Interviewer: The target is the energy transducer TonB from Cellvibrio fontiphilus: MKKSTMALTLLLAGCSSTPTTQKIPHYHPTPSIIQSSESPIYWLSDVVVPPDYPRAALINGVEGCAKIGFTIAPDGTTADPFVMQSFPEGIFDKVSIETALKLTFKPSDTNTNRVAVISSNIFTYGQSNRSFESLSAKCK

The starting nanobody, numbered sequentially along the chain, is: DVQLVESGGGLVQPGGSLRLSCAASESNFRLYTMAWYRQGPGEQRELVAVIYSDGGTDYADSVKGRFTISRDNAKNMVYLLMSNLRPEDTAVYYCNRPNGGPWGQGTQVTVSS

In silico complex, binder last:
Amino acid sequence: MKKSTMALTLLLAGCSSTPTTQKIPHYHPTPSIIQSSESPIYWLSDVVVPPDYPRAALINGVEGCAKIGFTIAPDGTTADPFVMQSFPEGIFDKVSIETALKLTFKPSDTNTNRVAVISSNIFTYGQSNRSFESLSAKCK
Amino acid sequence: DVQLVESGGGLVQPGGSLRLSCAASESNFRLYTMAWYRQGPGEQRELVAVIYSDGGTDYADSVKGRFTISRDNAKNMVYLLMSNLRPEDTAVYYCNRPNGGPWGQGTQVTVSS
């Protein structure tokens, strides 16, 4: 059976984000290393940007997390962000993606070739005495 | 992380006023949302007032119309002007960035006659 009725059509619908002003970077070469546990071998944090707290969540006392996956490109910038886990669902996704796109990385001593990798970060959103560890655990 | 030093608390009579100050050490202070919180004895810390990077503000219902948050980005300062104070406003007041780092020592406000 030679059916190539692949979901090519879904790619066409998701290409434009008309309400956002921020273009999401895409890194075309597929990274060779796709496990986030290996990314510290290749890349070290450089610029760290704290996320904004969504106004509605802040006022209503909603706390949570979002784990964002992304590609670290050879220039140390980030691309291709996606939500791996979030709690509560959907509340912190957009702001965490925006924050992940502002992070930068520098190559480690073992990454002189600037190999691109897929990495991730857990963004936590707390206001009370609750520890960031207990919040981040919901997104591991 | 931001280091934060609160000041301006004290003992005041009901109906009185105080102005709290918060000195922030962050070099990019003007980019951050800042907030005042308070914690009464045996209570959880609660959000009191918020000032966003665009200058917008939000307040807890219990303080609306009595408290005013403001900022001076040139001096890296946040202020809370408290008017028409009530005994239930008695608390240690803290400033921080929402989702921020360690809390400062706070400043005690006591409203008593």

Designer: Every structure here, and every gain, loss or lack of change, is a computed estimate rather than a measurement.

Interviewer: What happens with Y52I, D58V and N99H in the binder?

Designer: Computed binding goes down sharply. In the parent sequence, Y52 and D58 in CDR2 rest against target R55 and I59 respectively, while N99 in CDR3 hydrogen-bonds to the backbone of target T124 and G126. The candidate has no reliable pose, so I cannot single out a mutation.

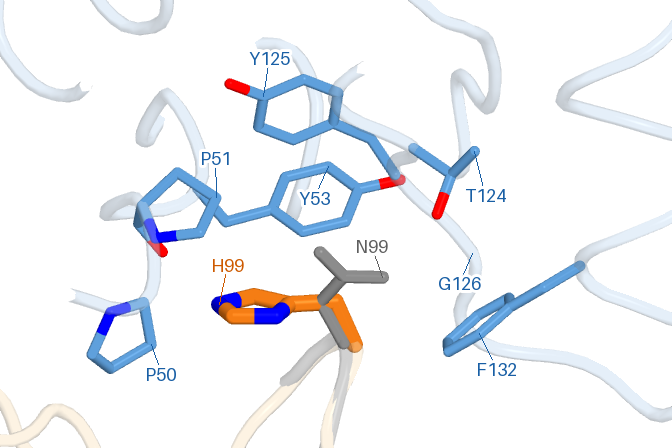
N99H overlaid on the earlier pose near target T124, Y125 and G126, with the old side chain gray, the new one orange and target residues blue. In every panel, a dashed line is a polar contact in that particular model; the text follows the consensus of the predictions, so the two can differ.

Interviewer: And Y52Q with Y59D?

Designer: This ranks higher and becomes the parent sequence. Q52 keeps the packing against target R55 and adds a hydrogen bond, while D59 only grazes target I59. The pose shifts: binder D54 loses its salt bridge to R55, but Y32 and T33 in CDR1 gain hydrogen bonds to target P50 and D52 respectively. Either mutation could be responsible.

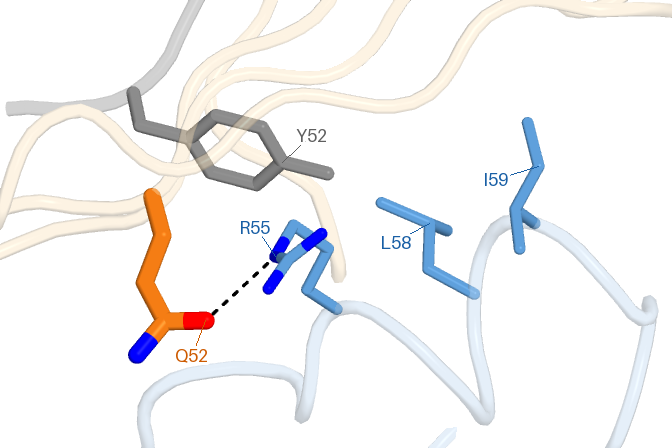
Y52Q beside target R55, L58 and I59.

Interviewer: What about D59Y and N99Y?

Designer: They are predicted to be very damaging together. Binder D59 makes little contact, whereas N99 lies against target Y53 and bonds to the backbone of T124 and G126. With no dependable pose, the contacts cannot show which tyrosine is at fault.

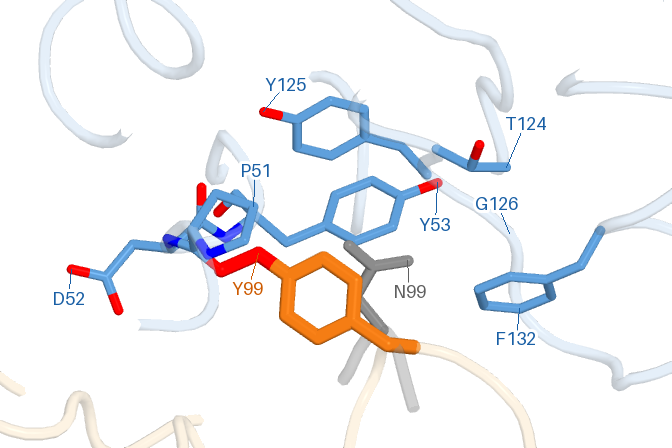
N99Y near target Y53, T124, Y125 and G126.

Interviewer: How does Y32M fare alone?

Designer: It is predicted to bind much worse, and no convincing pose emerges. Binder Y32 packs against target P50 and D52 and hydrogen-bonds to the P50 backbone. Methionine has neither a ring nor a hydroxyl, so this loop probably needs one or both.

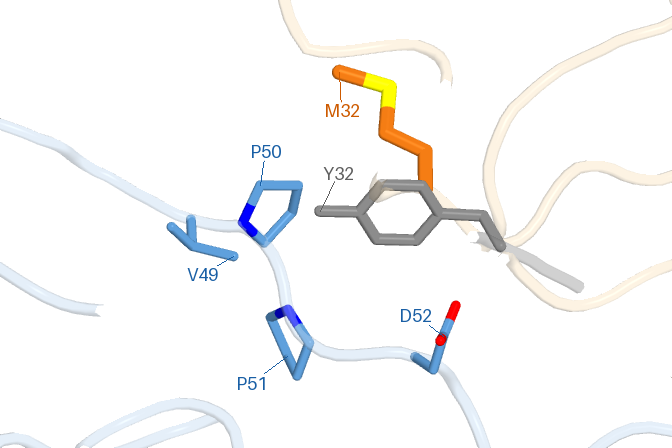
Y32M beside target P50, P51 and D52.

Interviewer: Suppose G56L joins D59Y and N99Y?

Designer: That also ranks far lower than the parent sequence. Binder G56 only brushes target R55, and leucine offers more surface, but the complex is too uncertain to read. Adding it does not rescue the two tyrosines.

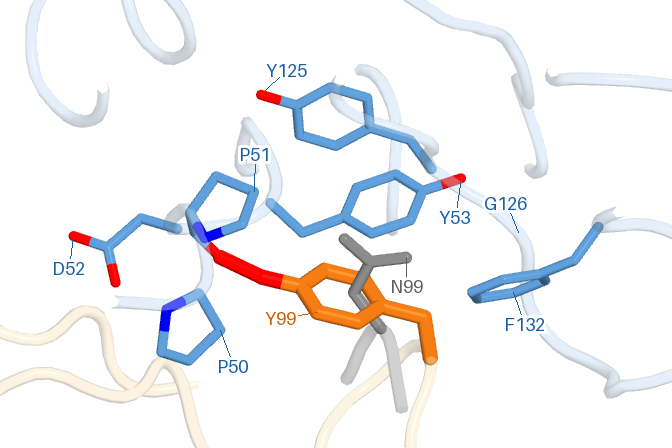
N99Y near target Y53, Y125 and G126.

Interviewer: What do T33S, R97L and P98S do?

Designer: They are predicted to diminish binding greatly, leaving no trustworthy pose. Binder T33 hydrogen-bonds to target D52 and the Y53 backbone, P98 nestles against target Y53 and L58, and R97 skims target P50. Both serines reduce nonpolar surface, which may contribute.

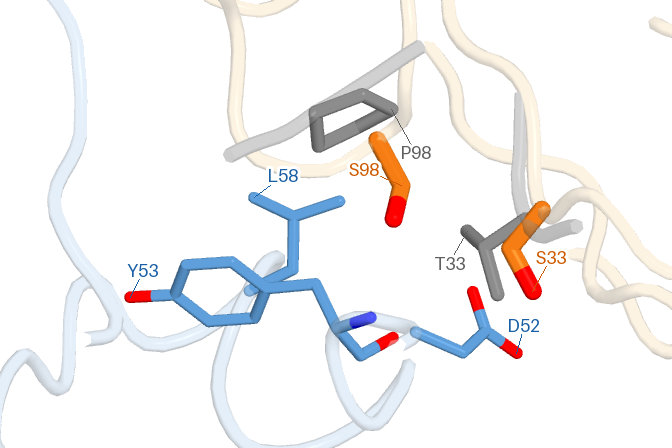
T33S and P98S overlaid on the earlier pose, with target D52, Y53 and L58.

Interviewer: And N28R with D58K?

Designer: Computed binding drops a long way. Binder N28 has no lasting target contact, but D58 forms a salt bridge with target R55 and touches I59. Lysine would put a positive charge beside that arginine. Repulsion is plausible, though the pose is unresolved and N28R is not tested separately.

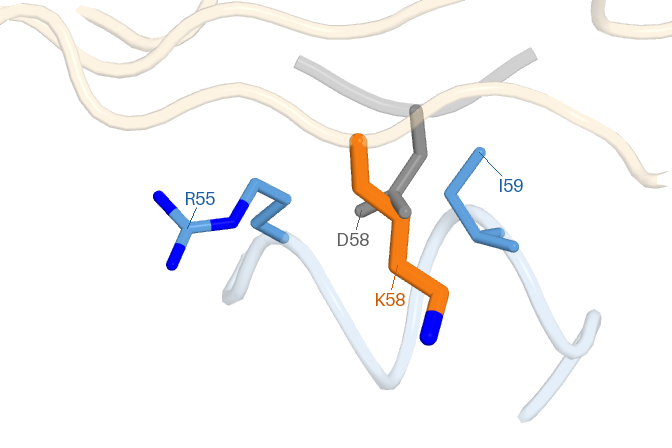
D58K beside target R55 and I59.

Interviewer: What comes of Q52D, G56L and N99Y?

Designer: This candidate is predicted to bind far better, and it is the new parent sequence. Binder D52 turns the hydrogen bond with target R55 into a salt bridge, and L56 packs against the same arginine. Y99 gives up target Y53 and G126 but lies against P51, T124 and Y125, keeping the bond to the T124 backbone. Binder Y32 also reaches target P51, while binder T57 loses a backbone bond to R55.

The earlier candidate with G56L and N99Y had Q52 and Y59, where this one has aspartates. Their effect therefore seems to depend on one or both of those positions.

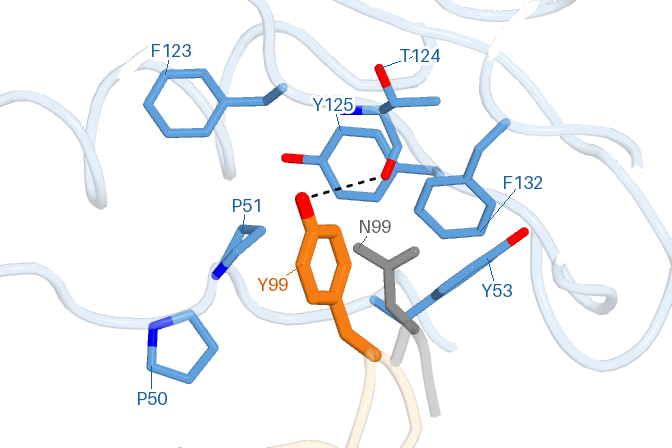
N99Y among target P51, Y53, T124 and Y125.

Interviewer: How about R97W and P98F?

Designer: The pair ranks much lower. W97 only grazes target P50, where arginine packs against it, and F98 keeps target Y53 but loses L58. Binder Y99 also stops packing against target T124 and Y125, suggesting that the added bulk unseats CDR3.

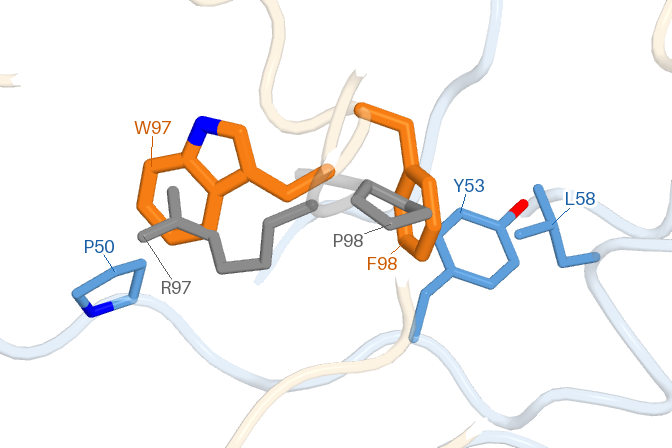
P98F and R97W with target P50, Y53 and L58.

Interviewer: What about D52Y, L56G and Y99Q?

Designer: Predicted binding falls steeply, with no credible pose. The mutations remove the charge and the leucine that meet target R55, along with the ring lying against target P51, T124 and Y125. Any of these losses could matter.

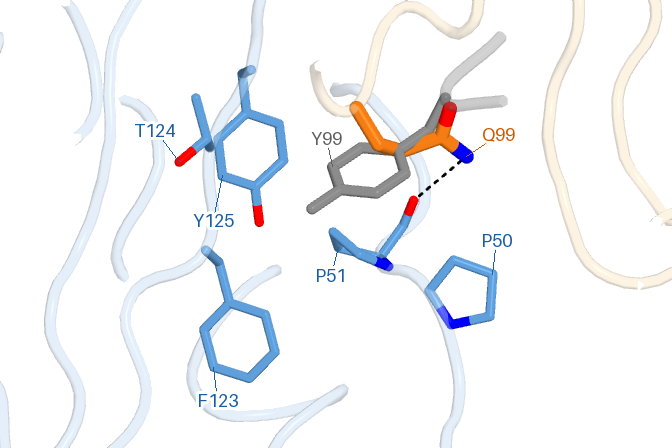
Y99Q near target P51, T124 and Y125.

Interviewer: And Y32K, R97K and Y99T?

Designer: These are predicted to be severely damaging. In the parent sequence, all three residues touch target P50 or P51. Aromatic rings pack well against proline, so losing both tyrosines is a likely cause, but there is no firm pose to confirm it.

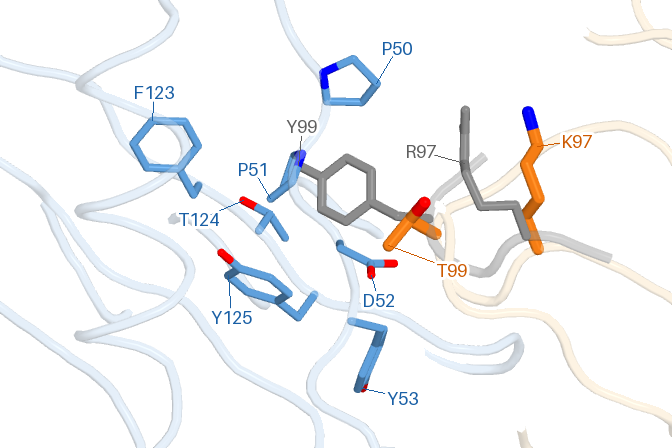
Y99T and R97K near target P50, P51, T124 and Y125.

Interviewer: Where do D59Q and P98S land?

Designer: They rank lower. Q59 brushes target I59 just as aspartate does, and S98 still meets target Y53 and L58. The losses appear elsewhere: binder Y32, R97 and Y99 stop packing against target P51, P50 and T124 respectively. Proline's rigidity may help position its neighbours, though D59Q could also contribute.

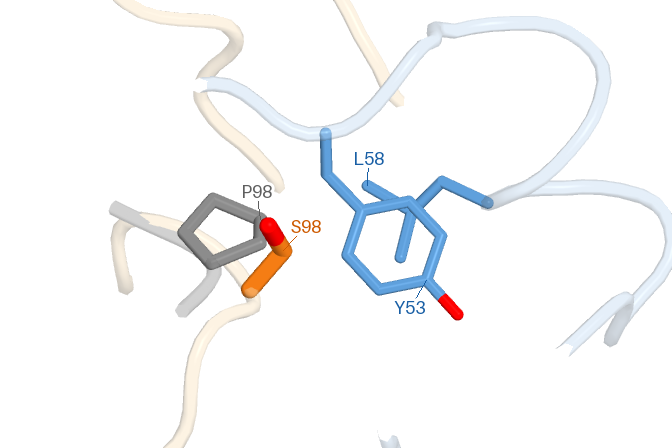
P98S beside target Y53 and L58.

Interviewer: What is the effect of L56G with P98F?

Designer: Computed binding goes far down, and the pose is uncertain. Glycine removes the side chain resting on target R55, while phenylalanine may crowd the spot that proline fills against target Y53 and L58.

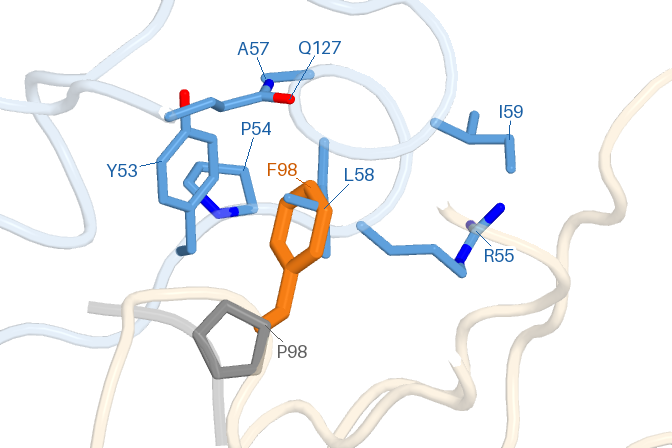
P98F overlaid on the earlier pose near target Y53, R55 and L58.

Interviewer: And V50F with D59E?

Designer: The candidate is predicted to bind much worse, with no settled pose. Binder V50 sits against target R55, L58 and I59 on a helix, where a large ring may not fit. D59E keeps the charge at a marginal contact, so I suspect V50F more, without proof.

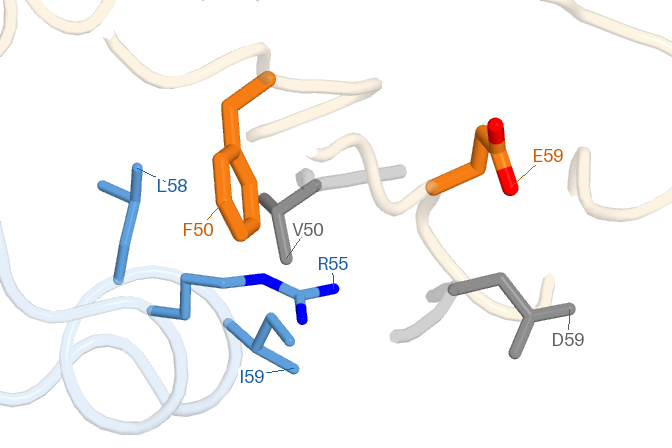
V50F and D59E beside target R55, L58 and I59.

Interviewer: What happens with T33F, D52Y and D59Y?

Designer: They rank far lower. The binder loses the threonine hydroxyl facing target D52 and one of the acids paired with target R55. Three large rings replace small polar side chains, but without a reliable pose their effects cannot be separated.

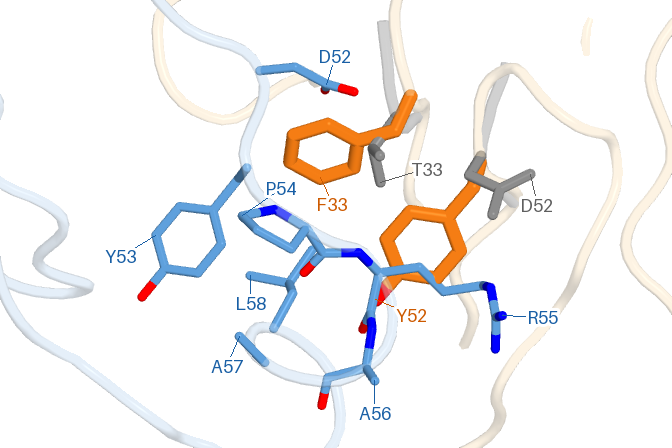
T33F and D52Y overlaid on the earlier pose near target D52, Y53 and R55.

Interviewer: What about T33M by itself?

Designer: It is predicted to diminish binding substantially. M33 packs against target Y53 and R55 but loses threonine's hydrogen bonds. Binder Y32 loses its bond to the target P50 backbone and its packing on P51 and D52. The binder's D52 also comes close to the target's D52, bringing like charges together. The new contacts, including a backbone bond from binder S53, apparently cannot compensate.

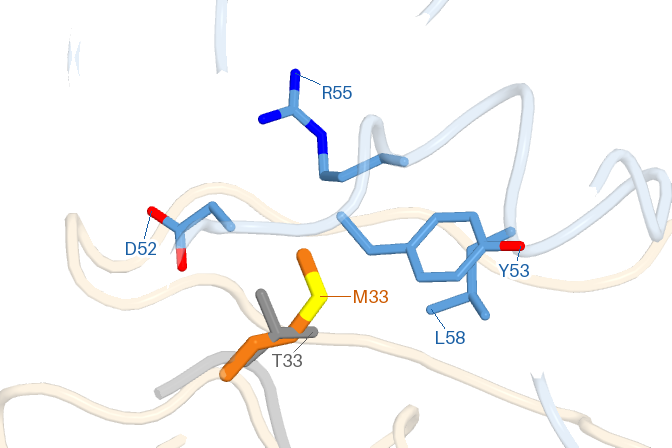
T33M near target D52, Y53 and R55, with the old binder overlaid on the new pose.

Interviewer: And Y99W?

Designer: It is predicted to boost binding and is carried forward. Tryptophan gives up the packing on target P51 and T124, but keeps Y125 and reaches Y53, G126, R130 and L135. It retains the hydrogen bond to the T124 backbone and adds another to that residue. The larger ring system, with its NH donor, seems to fill this site more fully.

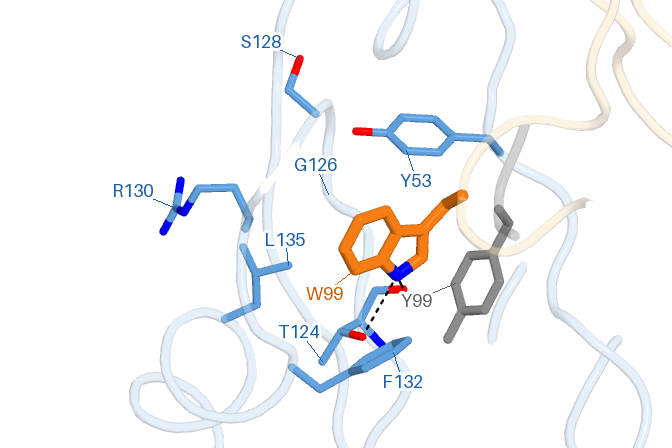
Y99W among target Y53, T124, G126, R130 and L135.

Interviewer: How do T33S, D59N and R97G fare?

Designer: Computed binding goes down heavily, and no clear pose remains. Serine keeps a hydroxyl but lacks threonine's methyl, glycine removes the side chain resting on target P50, and asparagine neutralizes a peripheral charge. The contacts do not reveal which matters most.

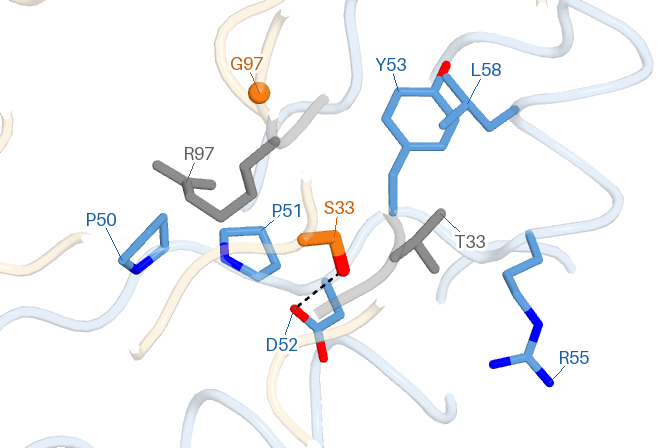
T33S and R97G near target P50, D52 and Y53.

Interviewer: Which design comes out best overall?

Designer: The Y99W candidate, which ranks far above the start and has a confidently predicted interface. Relative to the start, it carries Y52D, G56L, Y59D and N99W: DVQLVESGGGLVQPGGSLRLSCAASESNFRLYTMAWYRQGPGEQRELVAVIDSDGLTDDADSVKGRFTISRDNAKNMVYLLMSNLRPEDTAVYYCNRPWGGPWGQGTQVTVSS

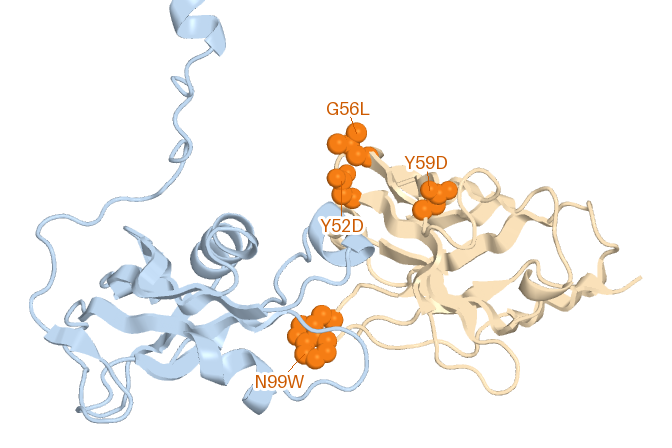
The whole final complex, with the target pale blue, the binder pale orange and side chains that differ from the start as orange spheres.

Interviewer: So what does this target want from a binder?

Designer: At the target's helix, the predictions favor acidic binder residues D52 and D58 paired with R55, with L56 packed alongside. Binder L47 and V50 supply modestly sized nonpolar side chains for target L58 and I59. Binder D59 is retained, though its contacts do not explain any benefit.

Along the target loop from P50 to Y53, they favor binder Y32 for packing and hydrogen bonding, and the small, polar T33. In CDR3, they favor R97 against target P50, compact P98 against Y53 and L58, and a large aromatic at 99, best of all tryptophan, which can also bond to target T124.

The clearest things to avoid are methionines at binder 32 or 33, each predicted to be damaging alone. Evidence from combined mutations also argues, less firmly, against a positive charge at 58, bulky rings at 50, 97 or 98, and a return to tyrosine at 59.